The starting design was a nanobody set against a dATP pyrophosphohydrolase from Poribacteria bacterium, with CDR3 along a helical face and CDR2 reaching into the neighbouring loops.

Target: MRSAAIVVLERPDGSIAMQHRDDKPGLFGRNQWGLFGGGIEAGETPAEAAVREIAEELGIALRPDALRPLKTTRKAGGAYRHYFAYTVTDDFHGAVLMEGQDWRVMTPAEIENADVLEPHLELLRWYWPQPRT

Starting nanobody: DVQLVESGGGSVQAGGSLRLSCAASGRTSGALAYAWFRQAPGKEREFVVAIGLRKGRTSYADSVKGRFTISVDNAKDTVYLQMNSLKPEDTAVYYCAALIRDSVKGEVEKYWGLGTQVTVSS

Backbone model:
């Protein structure tokens, strides 16, 4: 089990970019909505993996100094999920979905009404009462 | 530094084919993705296709699906765009783009080529 870096990509209004995950047998979160992110490679920090994963999945280049650590949670097998927030101020200009079926920028209400994979929904419910910086 | 040089553009009749090449040189070892964009006169630059290098995943604009194919020759650091069943609406300057990670800072930067003209006559 590999640790993961996961990013809450949000607009200033609090809406969040969500990925509709592929409908593949055996895929974690199969056909559910989730946050962008992925496995941390050997030799990467969690922040470096976050930047790389967002580039690979959505085609945009995040600034590492603007990633905000949010929370680290346990995965099965002694691995961790490292969550970050990132405020996107250019309305995702130039973004191109490279992984998954679809993506949408969703309000908290829309996310609550979508089939969101549990660890990500739990993180977002924890995050939403926090002040944004 | 990084350079992207496109070639293979030209004029072709509708229904024809062209193959574009993009040669990447310089600090390319951190490349994560390559893409093709295009810009017609008086329009904004628009996405055509991208390929992620680690997983090989591709993403195509709806307007080109089934007609265009992206591929990469990693040994030559060269990206190709095979364009079939060309239409006059495909007339544009085609730009190669790359997302490349700087391993020292972990930053990803976007690089652009200078473009190659494709003209499709009816």
């Amino acid at each position: 089990m590999r640790s993961a870096a996961i990013v809450v990509l949000e607009r200033p209004d609090g809406s969040i970019a969500m990925q509709h995950r592929d409908d593949k047998p055996g895929l974690f979160g199969r056909n559910q909505w989730g946050l962008f992110g992925g496995g941390i490679e050997a030799g990467e920090t969690p922040a470096e993996a976050a930047v790389r994963e967002i580039a690979e999945e959505l085609g945009i280049a995040l600034r590492p100094d603007a990633l905000r650590p949010l929370k680290t949670t346990r995965k099965a097998g002694g691995a961790y999920r490292h969550y970050f927030a990132y405020t996107v101020t250019d309305d995702f200009h130039g973004a191109v979905l490279m992984e998954g079926q679809d993506w949408r920028v969703m309000t908290p209400a829309e996310i609550e009404n979508a089939d969101v994979l549990e660890p990500h929904l739990e993180l977002l419910r924890w995050y939403w009462p926090q002040p944004r910086t | 530094d990084v350079q992207l040089v496109e070639s293979g553009g030209g004029s072709v009749q509708a229904g024809g084919s062209l193959r574009l090449s993009c040669a990447a040189s310089g600090r390319t070892s951190g490349a994560l993705a390559y893409a093709w964009f295009r810009q017609a006169p008086g329009k904004e630059r628009e996405f055509v296709v991208a390929i992620g290098l680690r997983k090989g995943r591709t993403s195509y604009a709806d307007s080109v699906k089934g007609r265009f194919t992206i591929s990469v020759d990693n040994a030559k650091d060269t990206v190709y765009l095979q364009m079939n069943s060309l239409k006059p609406e495909d007339t544009a300057v085609y730009y190669c783009a790359a997302l490349i990670r700087d391993s020292v800072k972990g930053e990803v930067e976007k690089y652009w080529g200078l473009g190659t003209q494709v003209t499709v006559s009816s």

Numbering runs sequentially along each chain, not by an antibody scheme. All structures and binding effects here came from a prediction model, so they are plausible guesses rather than measurements.

The nanobody's Arg54, Lys55, Arg57 and Arg101 formed salt bridges with target carboxylates. Its Leu99 and Val108 covered a nonpolar patch around the target's Ala55, while its Phe47 and Ala50 met the target's Val96 and Met98. Each mutant was compared with the parent, meaning the best design up to then.

The first mutant, p.Leu99Arg/p.Glu107Val, was predicted to bind much more weakly and could not be placed reliably. The binder's Leu99 had rested on the target's Ala55 and Gly59, probably a poor home for a long, charged side chain, and its Glu107 had touched the target's Pro64.

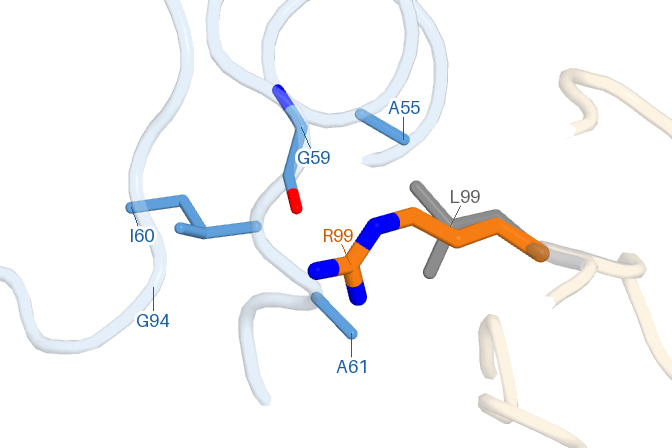
The p.Leu99Arg change, overlaid on the parent's pose, near target Ala55, Gly59 and Ala61, with old side chains gray, new ones orange and target residues blue. Each close-up shows one of several predicted models, with close polar atoms joined by dashes; the discussion ignores those that don't recur across predictions.

For p.Arg101Asn/p.Val108Leu, the prediction was also much weaker binding, with an uncertain pose. Asparagine could not keep Arg101's salt bridge to the target's Glu44, and leucine may have been too bulky where Val108 fitted against the target's Val51, Ala55 and Ala61.

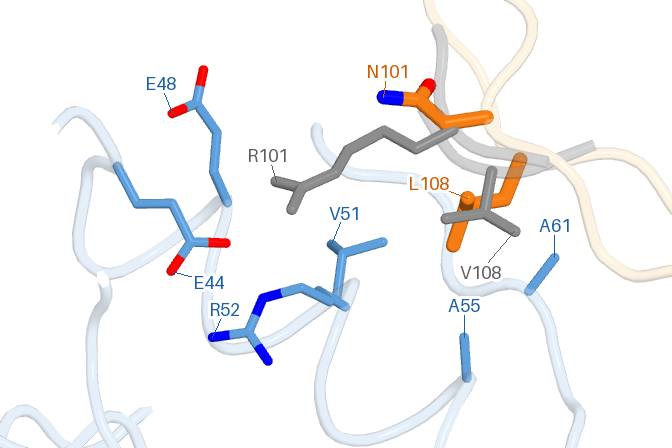
The p.Arg101Asn/p.Val108Leu changes with target Glu44, Val51, Arg52 and Ala55.

The pair p.Ala50Val/p.Glu107Asp was predicted to be very harmful, leaving no dependable binding mode. Ala50 had sat against the target's Met98, where a branched side chain might not fit, while aspartate shortened the reach toward the target's Pro64.

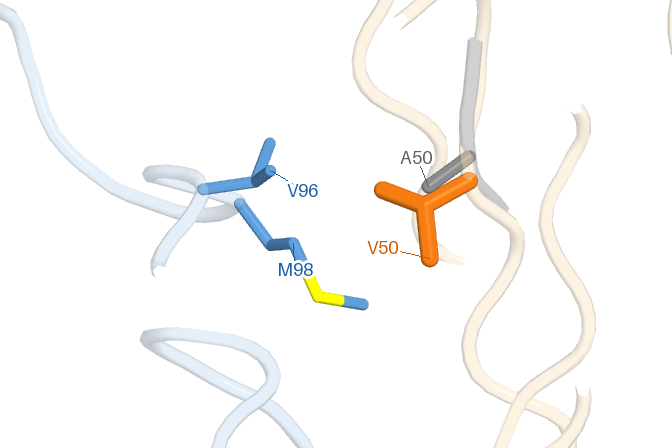
The p.Ala50Val change beside target Val96 and Met98.

With p.Ser29Ala/p.Glu109Leu, predicted binding was essentially unchanged. Neither position touched the target consistently before or after, which probably explains it. The parent was kept.

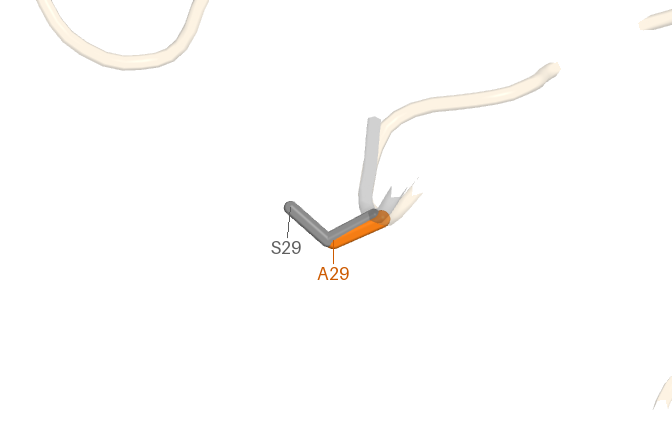
The p.Ser29Ala change, with no target residue near enough to show.

Next, p.Gly52Val/p.Lys110Glu was predicted to bind far more weakly, and its placement was unclear. Gly52 had only grazed the target's Met98, and Lys110 the target's Gly59 and Gly94. Such light contacts do not explain the loss, though replacing glycine can strain a loop.

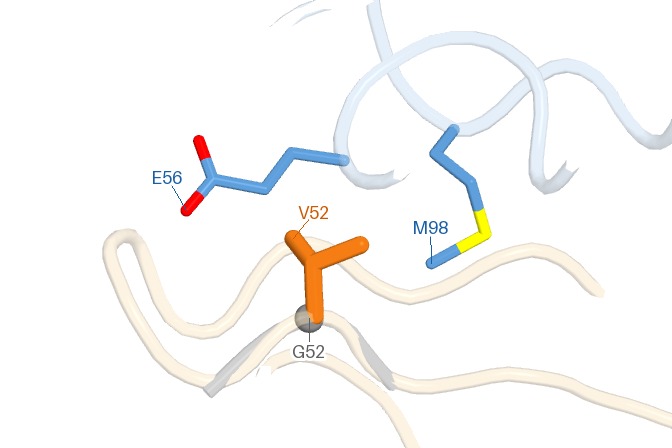
The p.Gly52Val change, overlaid on the parent's pose, near target Glu56 and Met98.

Much weaker binding was likewise predicted for p.Gly52Phe/p.Arg54Thr, again without a trustworthy pose. Arg54 had formed salt bridges with the target's Glu41 and Glu56, which threonine cannot do, and the phenyl ring may have crowded the space beside the target's Met98.

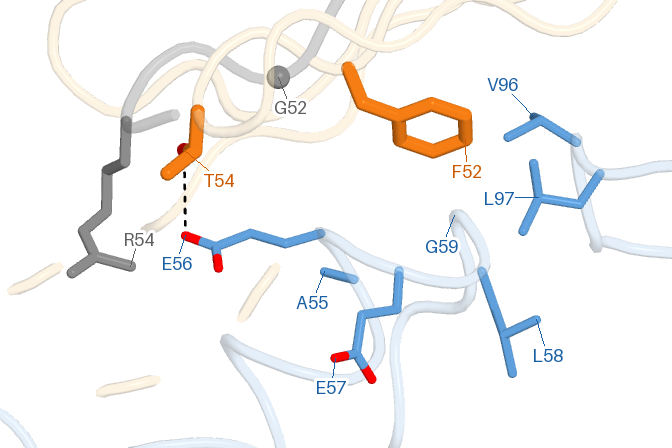
The p.Gly52Phe/p.Arg54Thr changes near target Ala55, Glu56, Val96 and Leu97.

The model rated p.Ile51Tyr/p.Lys55Leu very harmful and settled on no clear complex. Leucine removed the charge that had paired Lys55 with the target's Glu99. Ile51 had only brushed the target's Met98, so tyrosine there may have mattered more through the shape of CDR2.

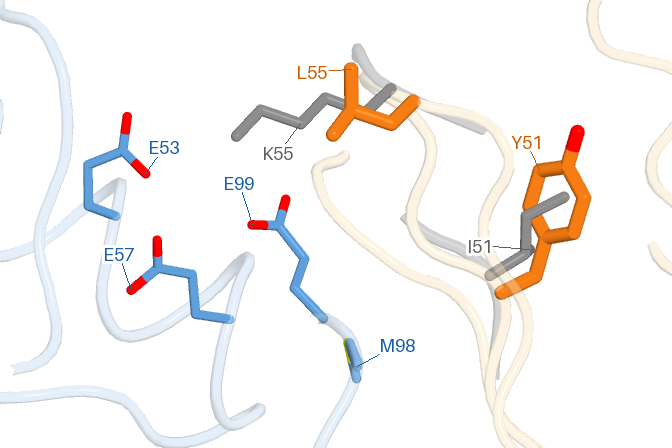
The p.Ile51Tyr/p.Lys55Leu changes with target Glu57, Met98 and Glu99.

The mutant p.Arg54Asn/p.Ser59Glu was predicted to bind much more weakly, with its position in doubt. It gave up Arg54's salt bridges and replaced Ser59, which had hydrogen-bonded to the backbone of the target's Leu97. Making CDR2 less positive presumably suited this acidic surface badly.

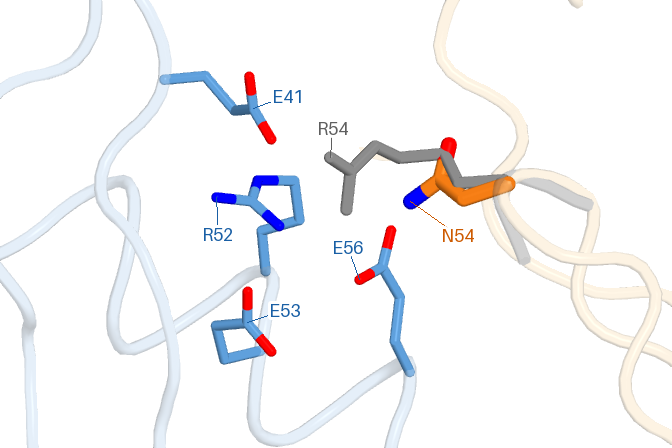
The p.Arg54Asn change, overlaid on the parent's pose, near target Glu41, Arg52 and Glu56.

Combining p.Leu32Gln/p.Arg54Tyr was predicted to be very harmful too, and no convincing pose emerged. Leu32 had leaned on the target's Arg52, and glutamine offered a less greasy surface. Tyrosine supplied bulk at position 54 but no charge for the target's glutamates.

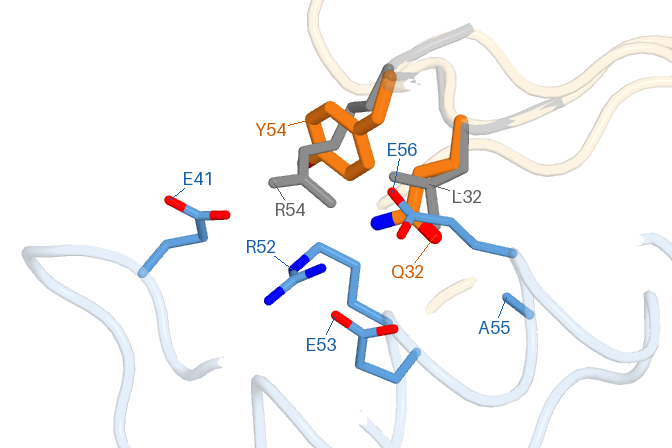
The p.Leu32Gln/p.Arg54Tyr changes, overlaid on the parent's pose, near target Glu41, Arg52 and Glu56.

Then p.Gly106Arg/p.Glu107Met was predicted to bind more tightly. Gly106 had hardly reached the target's Glu48 and Val51, whereas arginine lay along Glu48 and formed a salt bridge with it. Met107 kept the contact with the target's Pro64 while shedding a negative charge, and the binder's Leu32 picked up the target's Glu56. The new ion pair was a plausible cause, though either change could have contributed. This mutant became the parent.

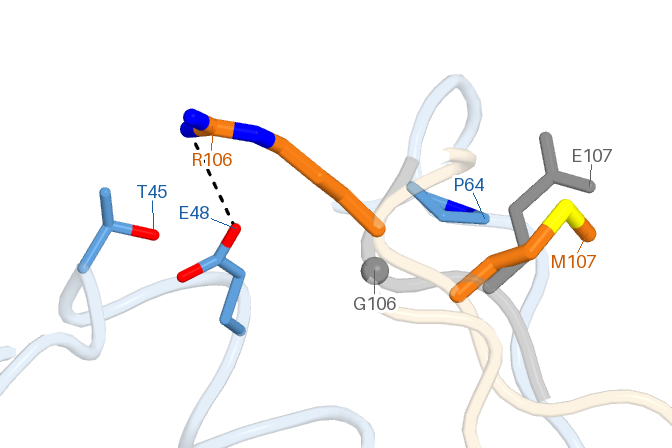
The p.Gly106Arg/p.Glu107Met changes with target Thr45, Glu48 and Pro64.

Against that parent, p.Arg54Gly/p.Ser59Thr was predicted to bind far more weakly. Glycine lost the bridges to the target's Glu41 and Glu56, and the binder's Leu32 and Arg101 lost their packing against the target's Glu56 and Arg52, respectively. Thr59 touched the target's Met98 and bonded to its backbone instead of Leu97's. The missing bridges seemed the likelier problem.

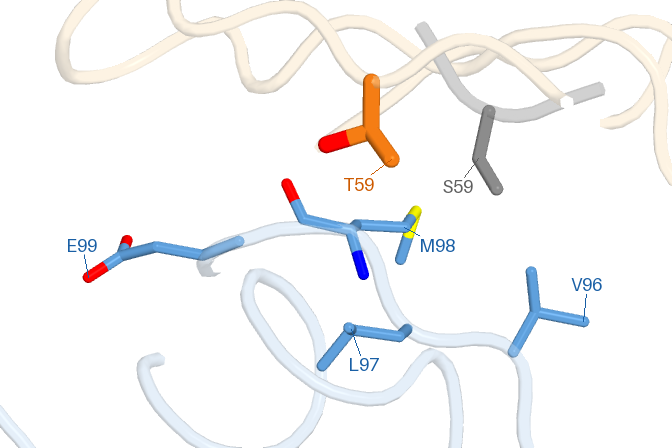
The p.Ser59Thr change beside target Leu97, Met98 and Glu99.

The changes p.Arg57His/p.Arg101Val were predicted to be harmful. In this parent, Arg57 formed a salt bridge with the target's Glu99. Histidine still touched that residue and hydrogen-bonded to the backbone of the target's Met98, but the bridge was gone. Val101 lost Arg101's contacts with the target's Glu44 and Arg52, probably for lack of reach.

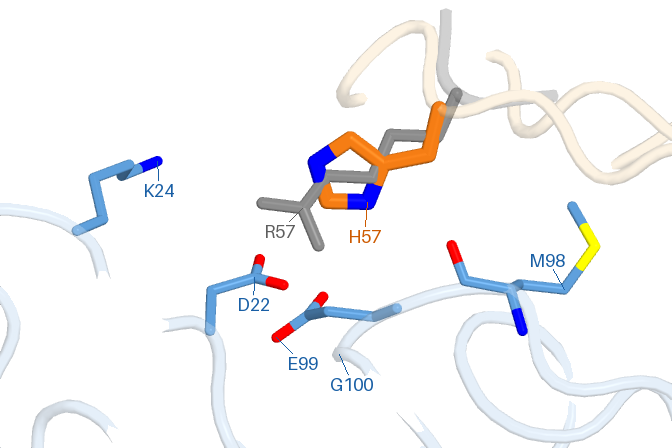
The p.Arg57His change among target Asp22, Lys24, Met98 and Glu99.

Tighter binding was predicted for p.Gly56Asn/p.Arg101Trp. Arg101 had bridged to the target's Glu44 but also sat near the like charge of the target's Arg52. Tryptophan gave up both and rested against the target's Glu48, while the binder's Arg106 gained a hydrogen bond to the backbone of the target's Gly43. Position 56 made no lasting contact either way, so the ring was the more apparent explanation, although it was not tested alone. Both changes were carried into the new parent.

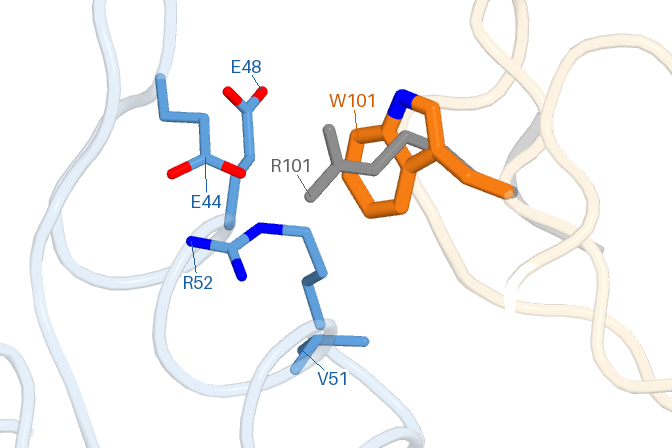
The p.Arg101Trp change with target Glu44, Glu48, Val51 and Arg52.

The reversion p.Arg106Gly/p.Met107Glu was predicted to bind much more weakly. Position 106 lost its salt bridge to the target's Glu48 and its bond to the target's Gly43, while Glu107 still met the target's Pro64. The binder's Trp101 added contacts with the target's Val51 and Arg52, apparently without compensating. This supported Arg106 and Met107 as a pair but did not separate them.

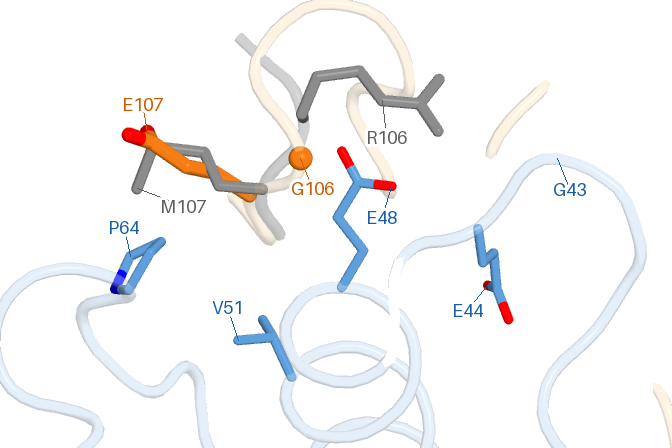
The p.Arg106Gly/p.Met107Glu changes near target Gly43, Glu48, Val51 and Pro64.

The prediction for p.Arg54His/p.Val108Tyr was very harmful. His54 made a hydrogen bond to the target's Glu56 in place of the salt bridges. Tyr108 touched the target's Val51, Arg52 and Ala55 but no longer Ala61. Despite new contacts elsewhere, the binder's Trp101 and Arg106 stopped packing against the target's Glu48, suggesting that the larger ring had displaced CDR3.

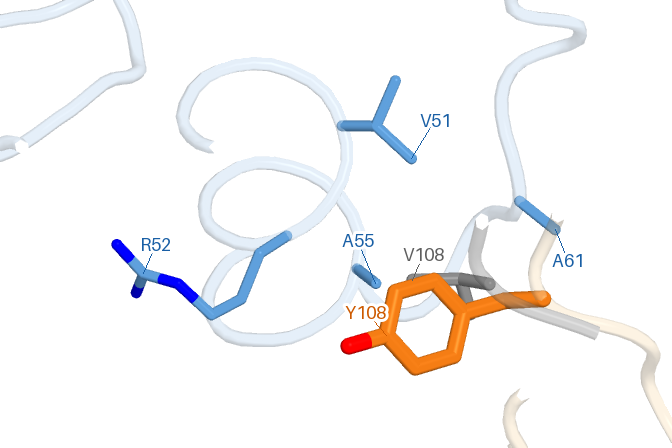
The p.Val108Tyr change against target Val51, Arg52, Ala55 and Ala61.

With p.Leu32Tyr/p.Trp101Arg, the nanobody was predicted to bind far more weakly. Tyr32 touched the target's Arg52 and Glu56, as leucine had. The restored Arg101 found no regular partner, and the binder's Arg106 lost its bond to the target's Gly43. Losing tryptophan may have loosened CDR3, though tyrosine could have shared the blame.

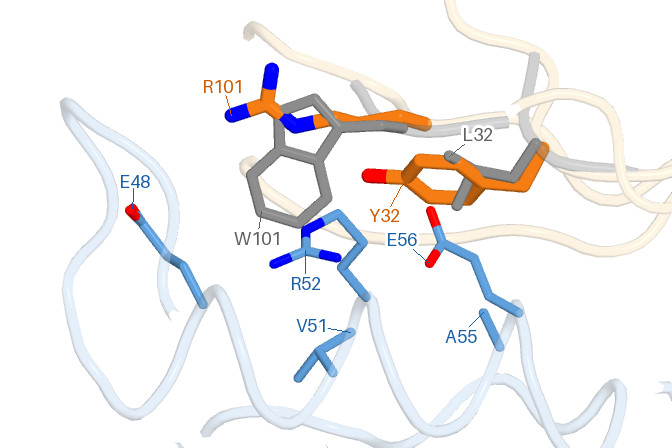
The p.Leu32Tyr/p.Trp101Arg changes with target Glu48, Arg52 and Glu56.

Weaker binding was predicted for p.Arg57Thr/p.Trp101Ser. Arg57, here bridged to the target's Asp22 and lying against Glu99, gave way to a threonine that merely skimmed the target's Met98. Ser101 lost touch with the target's Glu48, and the binder's Arg106 again lost its backbone bond, hinting that the ring had helped position it.

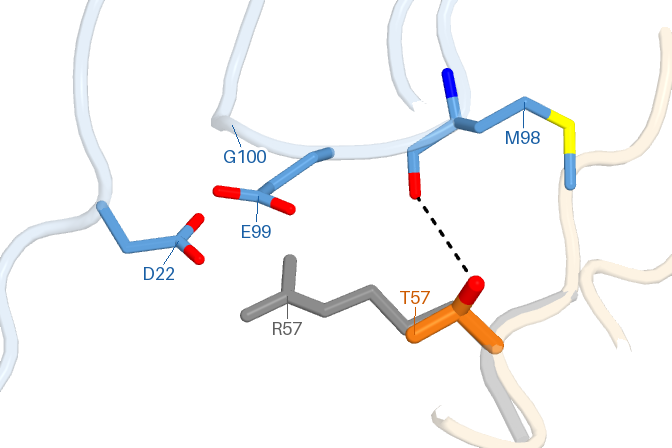
The p.Arg57Thr change near target Asp22, Met98 and Glu99.

The best design overall was p.Gly56Asn/p.Arg101Trp/p.Gly106Arg/p.Glu107Met. It had a confidently modelled interface and was predicted to bind much more tightly than the starting nanobody.

Final nanobody: DVQLVESGGGSVQAGGSLRLSCAASGRTSGALAYAWFRQAPGKEREFVVAIGLRKNRTSYADSVKGRFTISVDNAKDTVYLQMNSLKPEDTAVYYCAALIWDSVKRMVEKYWGLGTQVTVSS

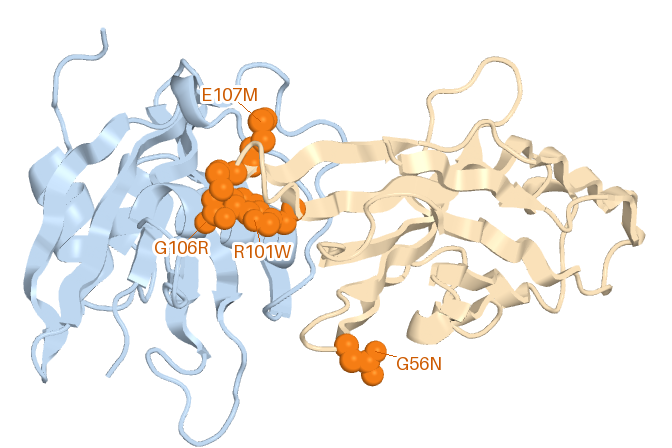
The final complex, with the target pale blue, the binder pale orange and side chains that differ from the start as orange spheres.

Because changes always came in pairs, the lessons for single positions are inferences. The predictions favored long, positive binder side chains facing the target's acids: Arg54 for Glu41 and Glu56, Lys55 for Glu99, Arg57 for Asp22 or Glu99, and Arg106 for Glu48. Position 101, close to the target's Arg52, did best with a large neutral ring resting on Glu48.

They also favored keeping a close nonpolar fit, with the binder's Leu99 and Val108 over the target's Ala55 patch, Met107 at the target's Pro64, Leu32 by the target's Arg52, and Phe47 and Ala50 at the target's Val96 and Met98. A small hydroxyl at binder position 59 reached the target's backbone nearby.

The things to avoid, on these predictions, were extra bulk at binder positions 50, 52 and 108, a charge at 99, a small side chain at 101, and above all the loss of Arg54, since every mutant lacking it was predicted to bind much more weakly.